A binder for this site had to cover exposed aromatic and aliphatic side chains while also satisfying the charged groups and backbone polar atoms scattered among them, across a surface built from helices, strands and loops. The target was an HNH domain-containing protein from a Caulobacteraceae bacterium, and the binder was a 64-residue minibinder with an N-terminal loop and two helices. All structures and binding outcomes were in silico predictions, and none was measured.

Target sequence: MSNKQRIVKALREQVWLTWMGKVYEAKCQTRWCKNIISVTNFQCGHNIPESKGGATTLGNLVPICNSCNASMSNTYTFDQWNKLHAPQDFRCCTLQ

Starting binder sequence: DDKLDVSDFNREGMRIMLAQFRGKLAYLVENEDDVTDERMKRLDDRMMRLFRQRIATLERVLAQ

A model of the two together, with the target as the first chain:
């Protein structure tokens, strides 16, 4: 294995332990998401995406499910992503 | 022991993480009564306890 693969795996494990502690399962860290992730099955999403200069560092990574990671992609910051699905963000809801 | 080791972060990284822990904790608290599944309740309770500890640690370190 290359050194890059070993570094990425160690960082990924650090992300899980930092956020979740020593547990096997937790919820996706997207605030409104109900999906279950596990220490062996999660994605490191970026708070600030790589396309916007976000670093691949422990402080900028968040453990999320595959669906959220794919949908958030390099398009949204994690803060923007969390706002897209909050009920209070829909304009028609505020008019009723 | 699930204590947060802050030696792996700079202060900007700590601020980003603090904001995210606060946001998730607030959401879990606000929506606690809507969760009916017992497994999901246990996961949420554990996360709320852990995030309160992580927030307290980061607040202490950032205040120095």
């Amino acid at each position: 294995m290359s050194n890059k693969q070993r570094i990425v795996k160690a960082l990924r494990e650090q992300v899980w332990l930092t956020w979740m502690g020593k547990v096997y399962e937790a919820k996706c860290q997207t605030r409104w998401c109900k999906n279950i992730i596990s220490v062996t099955n999660f994605q490191c999403g970026h708070n600030i995406p790589e396309s916007k200069g976000g670093a691949t560092t422990l402080g900028n990574l968040v453990p999320i499910c595959n669906s959220c990671n794919a949908s958030m992609s390099n398009t949204y910051t994690f803060d923007q992503w969390n706002k897209l699905h909050a009920p209070q963000d829909f304009r028609c809801c505020t008019l009723q | 022991d699930d204590k947060l080791d802050v030696s792996d972060f700079n202060r900007e990284g700590m601020r980003i993480m603090l904001a995210q822990f606060r946001g998730k904790l607030a959401y879990l608290v606000e929506n606690e009564d809507d969760v009916t599944d017992e497994r999901m309740k246990r996961l949420d309770d554990r996360m709320m306890r852990l995030f309160r500890q992580r927030i307290a640690t980061l607040e202490r370190v950032l205040a120095q």

Each candidate was compared with the template, the best design up to that point, which was initially the starting binder.

## Candidate 1: R54F

The substitution was R54F in helix 2, where the arginine hydrogen-bonded to the backbone of target L17 and T18. The predicted effect was a far looser hold on the target. No reliable binding pose emerged. A phenyl ring cannot donate hydrogen bonds, so the loss of those backbone interactions was a likely cause.

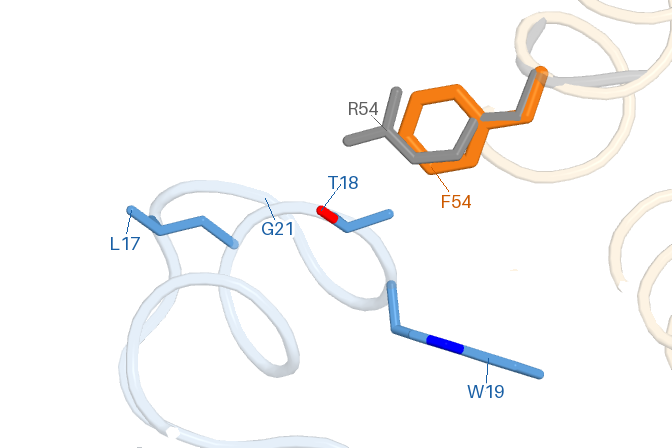
R54F is overlaid on the template pose near target L17, T18, W19 and G21, with the old side chain gray, the new one orange and target residues blue. Only one of the repeated predictions is pictured each time, with dashes for its possible hydrogen bonds; a bond that most other predictions lack is treated as absent in the text.

## Candidate 2: L28G

L28G removed a helix 1 side chain that had no persistent target contact. The binder carrying it underperformed the template in predicted binding. The glycine made no steady contact either, but binder D2 and L4 lost their packing against target G21 and T18, respectively. Glycine may have destabilized the helix, although local contacts did not explain these distant losses.

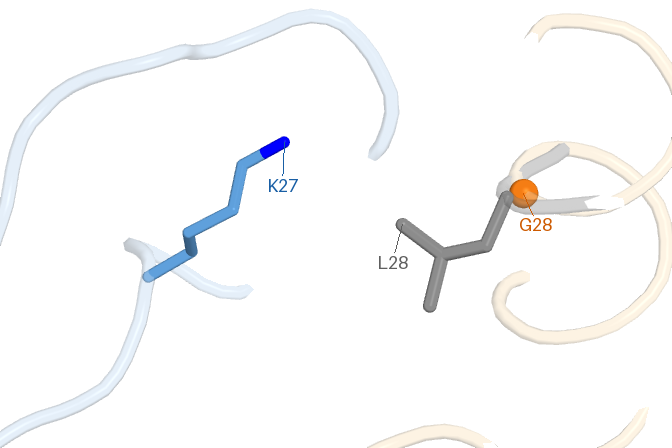
L28G is shown with target K27.

## Candidate 3: D2H, Y27W, R54Y

D2H altered a loop residue touching target G21 and the K22 backbone, Y27W a helix 1 residue lying against target R31 and W32, and R54Y the arginine bonded to the target backbone. The variant was predicted to lose much of its affinity and could not be placed with confidence. Losing binder R54 may have sufficed, but the substitutions were not separated.

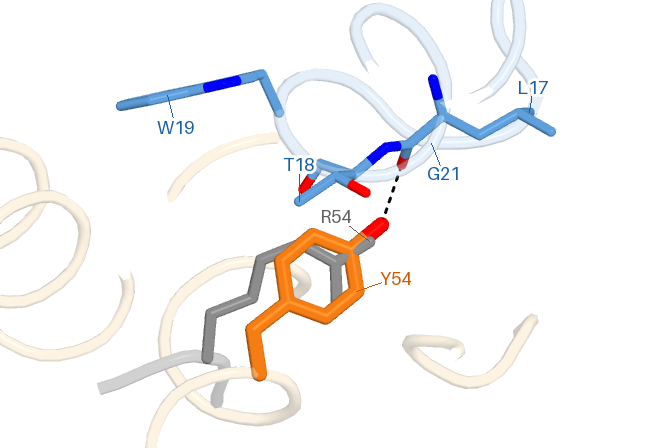
R54Y is shown with target L17, T18, W19 and G21.

## Candidate 4: K24M, R39V, R54K

Here R54K accompanied K24M and R39V. Binder K24, in helix 1, had hydrogen-bonded to the backbone of target C28, T30 and R31, and binder R39, in helix 2, had formed a salt bridge with target E25. If so edited, the binder was expected to bind far less strongly. Its pose was uncertain. Several polar groups were lost or shortened together, so no single cause could be assigned.

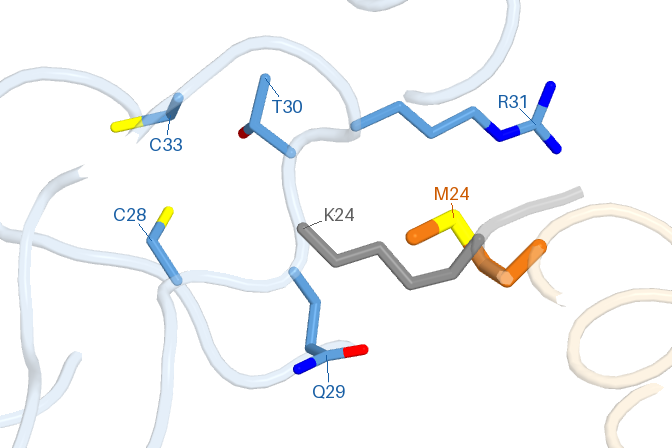
K24M is shown with target C28, Q29, T30, R31 and C33.

## Candidate 5: G23D

G23D added a carboxylate in helix 1, where glycine only grazed target R31. Predicted affinity held after this substitution, which was not retained. The aspartate also only grazed R31, forming no salt bridge. Binder Q20 lost hydrogen bonds to target R31 and N47, while new ones to target K22 and Q29 formed elsewhere and perhaps compensated.

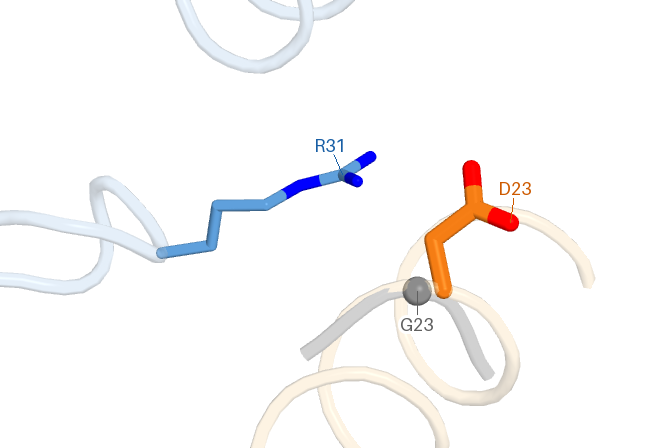
G23D is shown with target R31.

## Candidate 6: D1K, D44E, R54V

D1K reversed a terminal charge in marginal contact with target K22, D44E lengthened the helix 2 salt-bridge partner of target K27, and R54V removed the backbone-binding arginine. Against the target, the variant was predicted to perform far worse than the template. It had no dependable pose, consistent with a need for binder R54, although the other substitutions may have contributed.

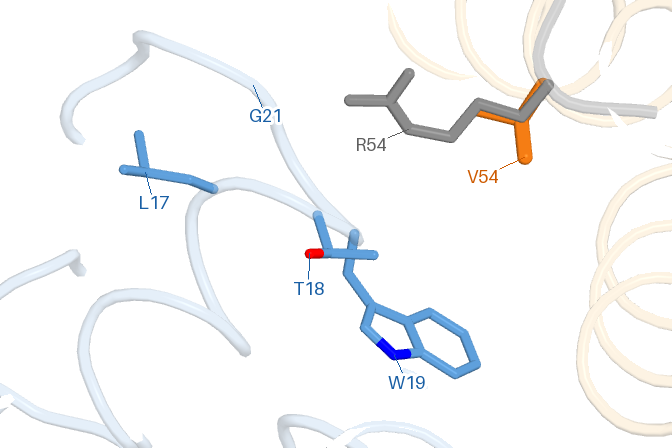
R54V is overlaid on the template pose near target L17, T18, W19 and G21.

## Candidate 7: M40Q

The substitution was M40Q in helix 2, where methionine rested against target K34 and I36. The computed effect was a much looser hold, with no well-defined binding mode. Glutamine is similar in length, which suggested that its polar amide was poorly suited to the isoleucine and the aliphatic stem of the lysine.

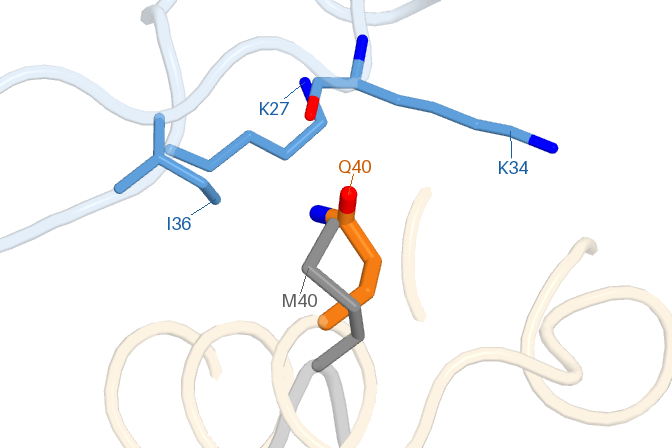
M40Q is shown with target K27, K34 and I36.

## Candidate 8: G23H

G23H placed an imidazole at the helix 1 position that skimmed target R31. This binder underperformed the template in modelled binding. The histidine packed against R31, but hydrogen bonds from binder K24 to that residue's backbone and from binder Q20 to target N47 disappeared. Since aspartate was tolerated, the bulkier ring may have crowded its neighbours.

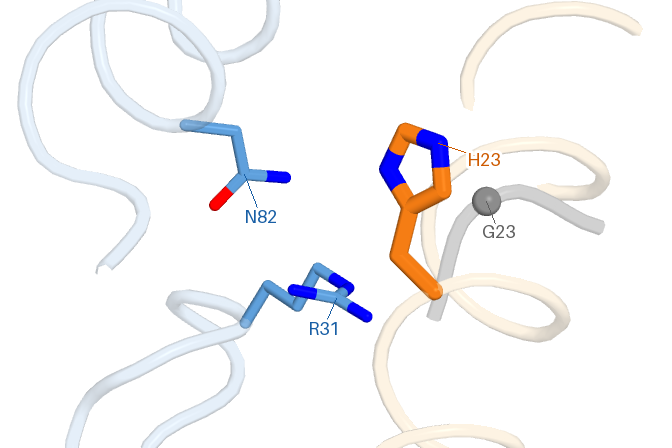
G23H is shown with target R31 and N82.

## Candidate 9: R54L

R54L put an aliphatic side chain in place of the arginine bonded to target L17 and T18. The variant was predicted to suffer a large loss of affinity, and no credible pose was obtained. Together with R54F, this implied that hydrophobic bulk could not replace hydrogen bonds to the backbone of this target helix.

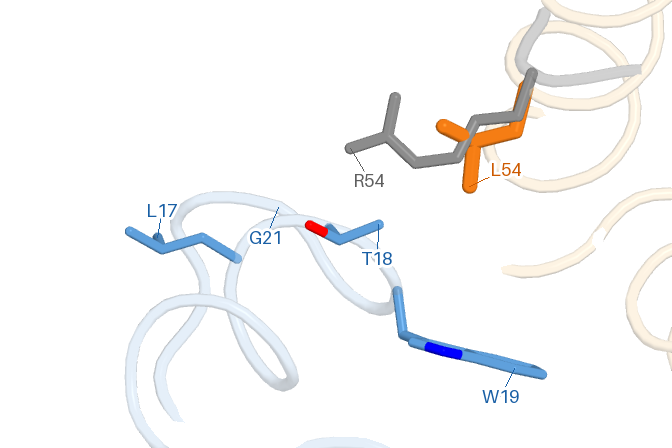
R54L is overlaid on the template pose near target L17, T18, W19 and G21.

## Candidate 10: F9W

F9W enlarged a loop aromatic that lay against target L58 and G59. With this substitution, the binder was expected to bind more strongly, and it became the template. The tryptophan spanned target T18 and L58, and binder M17, F21 and M47 gained packing against target W19, T18 and M20, respectively. Broader nonpolar contact apparently outweighed the losses, which included hydrogen bonds to target Q14 and R31.

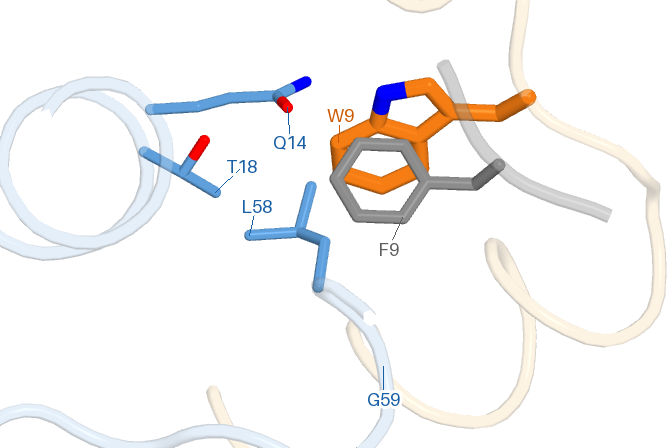
F9W is shown with target Q14, T18, L58 and G59.

## Candidate 11: M47Q

M47Q introduced an amide in helix 2, where methionine contacted target M20. As a result, predicted affinity increased, and the substitution was carried forward with F9W. The glutamine hydrogen-bonded to target Q29 and the backbone of target W19. The same exchange had been costly at binder position 40, and the difference probably lay in having polar partners within reach.

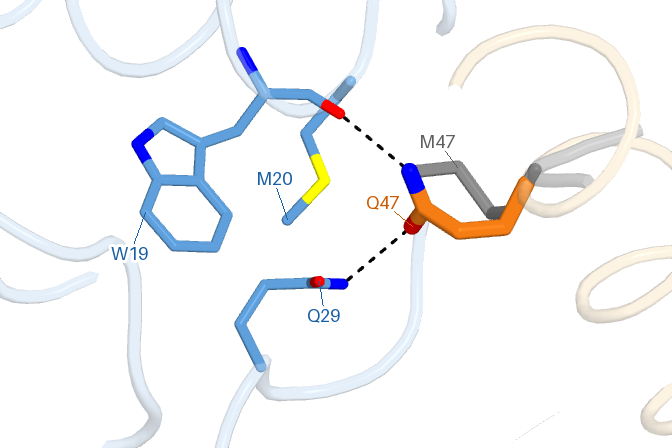
M47Q is shown with target W19, M20 and Q29.

## Candidate 12: W9F

W9F restored phenylalanine in the loop, where tryptophan bridged target T18 and L58. Against the target, the variant was computed to perform worse than the template. The smaller ring returned to target L58 and G59. Although binder M17 and R54 gained packing against T18, the reach of the indole still appeared preferable, and W9 was kept.

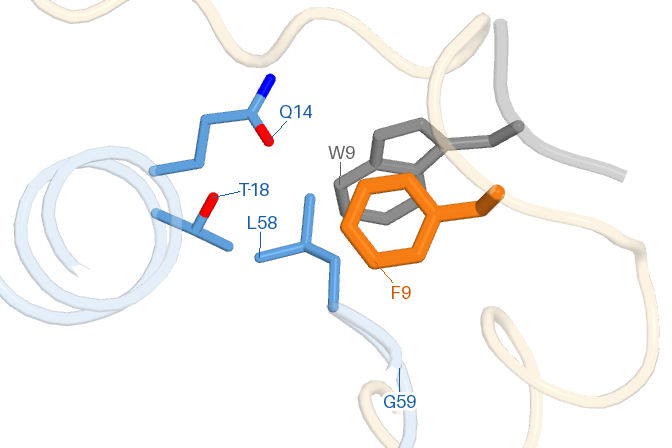
W9F is shown with target Q14, T18, L58 and G59.

## Candidate 13: L4Y, I16Q, Q20Y

The substitutions were L4Y in the loop and I16Q and Q20Y in helix 1. The leucine had contacted target T18, the isoleucine had brushed target G59, and the glutamine had lain against target W19 and F78 while hydrogen-bonding to D79. The predicted effect was a far looser hold. The binder adopted a different pose, with its Y4 against target L17 and its Y20 engaging target W19 and D79. The larger rings may not have fitted the earlier arrangement, but neither was tested alone.

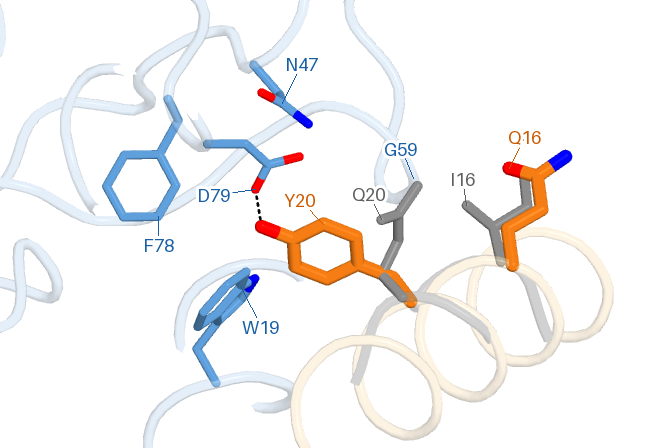
Q20Y and I16Q are shown near target W19, N47, G59, F78 and D79, with the template overlaid on the new pose.

## Candidate 14: I16W

I16W enlarged the helix 1 residue that scarcely reached target G59. The binder carrying it matched the template in predicted binding and was not adopted. The tryptophan contacted target W19, N47, G59, N60, L61 and F78 and hydrogen-bonded to D79, while binder F21 lost contact with target T18. The contacts did not explain why so much added packing brought no gain.

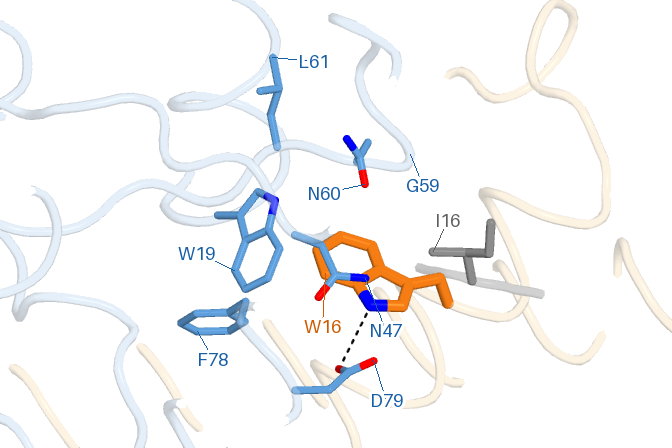
I16W is shown with target W19, N47, G59, N60, L61, F78 and D79.

## Candidate 15: Y27R

Y27R replaced the helix 1 ring that rested on target R31 and W32. The variant was predicted to lose affinity sharply. The arginine found no lasting contact, the pose shifted, and binder Q20 lost its hydrogen bond to target D79. Loss of aromatic packing, perhaps compounded by repulsion from target R31, was the likely reason.

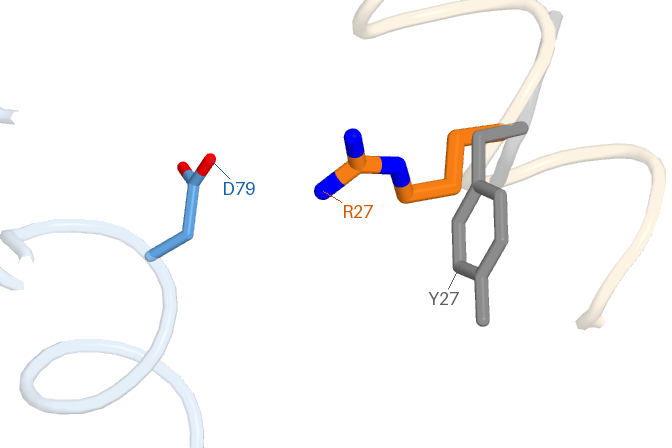
Y27R is shown with target D79, the template being overlaid on the new pose.

## Candidate 16: Q20V, K24D, Q47H

Q20V removed the amide bonded to target D79, K24D reversed a charge lying against target R31, and Q47H replaced the amide bonded to target W19 and Q29. If edited in this way, the binder was expected to bind much less strongly. Binder D24 formed a salt bridge with R31, but V20 and H47 merely packed against target W19 and K27, respectively. The lost hydrogen bonds plausibly outweighed the new ion pair, although individual effects were unresolved.

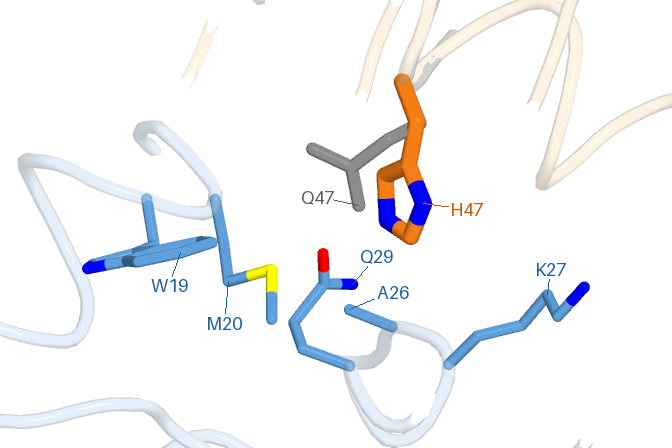
Q47H is shown with target W19, M20, A26, K27 and Q29.

## Candidate 17: I16W, M17L, D34K

I16W, M17L and D34K all lay in helix 1. The isoleucine had grazed target G59, the methionine had contacted target W19 and G59, and the aspartate had no stable target partner. As a result of these substitutions, predicted affinity increased, and all were carried forward. Binder W16 covered target W19, N47, G59, N60 and L61, binder L17 met target W19 and L58, and binder K34 made no steady contact. Binder R46 also gained a hydrogen bond to the backbone of target E25. Because I16W alone was neutral, the gain presumably required at least one of its companions. Leucine may, for example, have fitted better beside the indole.

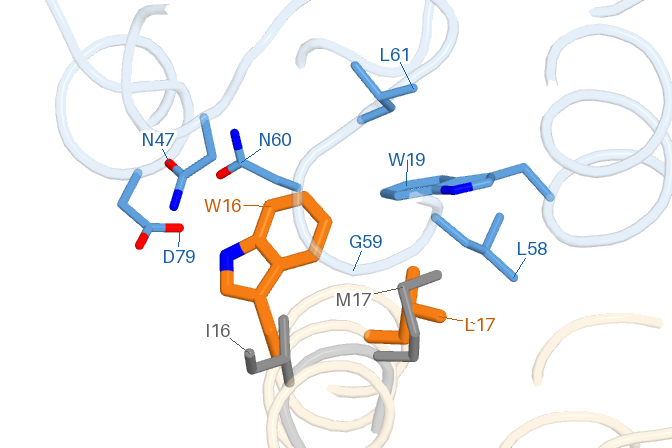
I16W and M17L are shown with target W19, N47, L58, G59, N60, L61 and D79.

## Candidate 18: R39T

R39T removed the helix 2 arginine that paired with target E25. Against the target, the variant was predicted to perform on par with the template, which was kept. The threonine had no persistent contact, suggesting that the salt bridge had contributed little, as is common when ion pairs compete with water.

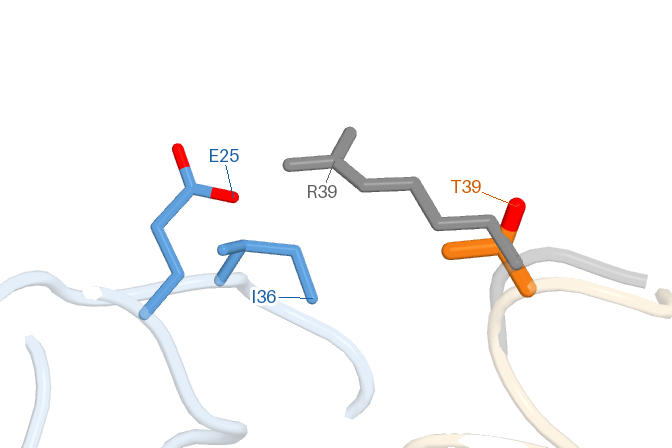
R39T is shown with target E25 and I36.

## Candidate 19: L4H

The substitution was L4H in the loop, where leucine leaned on target T18. The predicted hold was neither tighter nor looser, and the template stood. The histidine did not steadily engage the target. Binder W9 and F21 also covered T18, which may have made the leucine redundant.

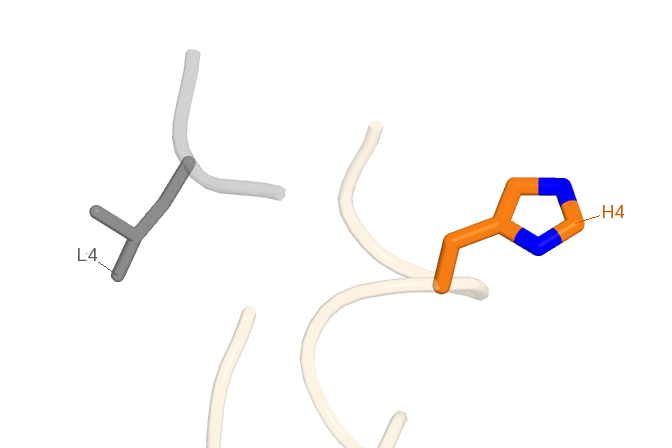
L4H is shown with the template overlaid on the new pose and no target residue close enough to draw.

## Final design and interface preferences

Candidate 17 was the best design overall. It carried F9W, I16W, M17L, D34K and M47Q, had a confidently modelled interface, and was predicted to bind far better than the starting binder.

Final binder sequence: DDKLDVSDWNREGMRWLLAQFRGKLAYLVENEDKVTDERMKRLDDRQMRLFRQRIATLERVLAQ

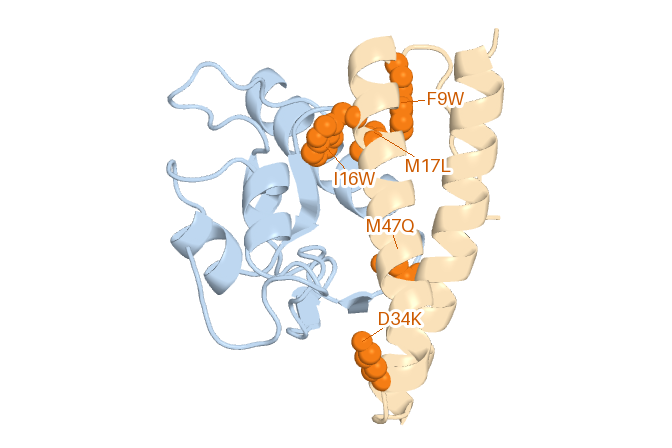
The final complex is shown with the target pale blue, the binder pale orange and side chains that differ from the start as orange spheres.

The predictions favored nonpolar coverage of target T18, W19 and L58 by binder W9, W16, L17 and F21, with the clearest evidence for tryptophan at position 9. Alongside this patch they favored polar side chains with specific partners: arginine at 54 for the backbone of target L17 and T18, and glutamine at 47 for target Q29 and the W19 backbone. Glutamine at 20 served target D79, though it was changed only in combination. They also favored an aromatic ring at 27 against target R31 and a nonpolar side chain at 40 against target I36.

Binder positions 4 and 39 tolerated the single substitutions tried. The predictions disfavored replacing binder R54, or placing glutamine at 40, arginine at 27, histidine at 23 or glycine at 28. Added contacts alone did not ensure better predicted binding, particularly when they came at the cost of hydrogen bonds to the target backbone.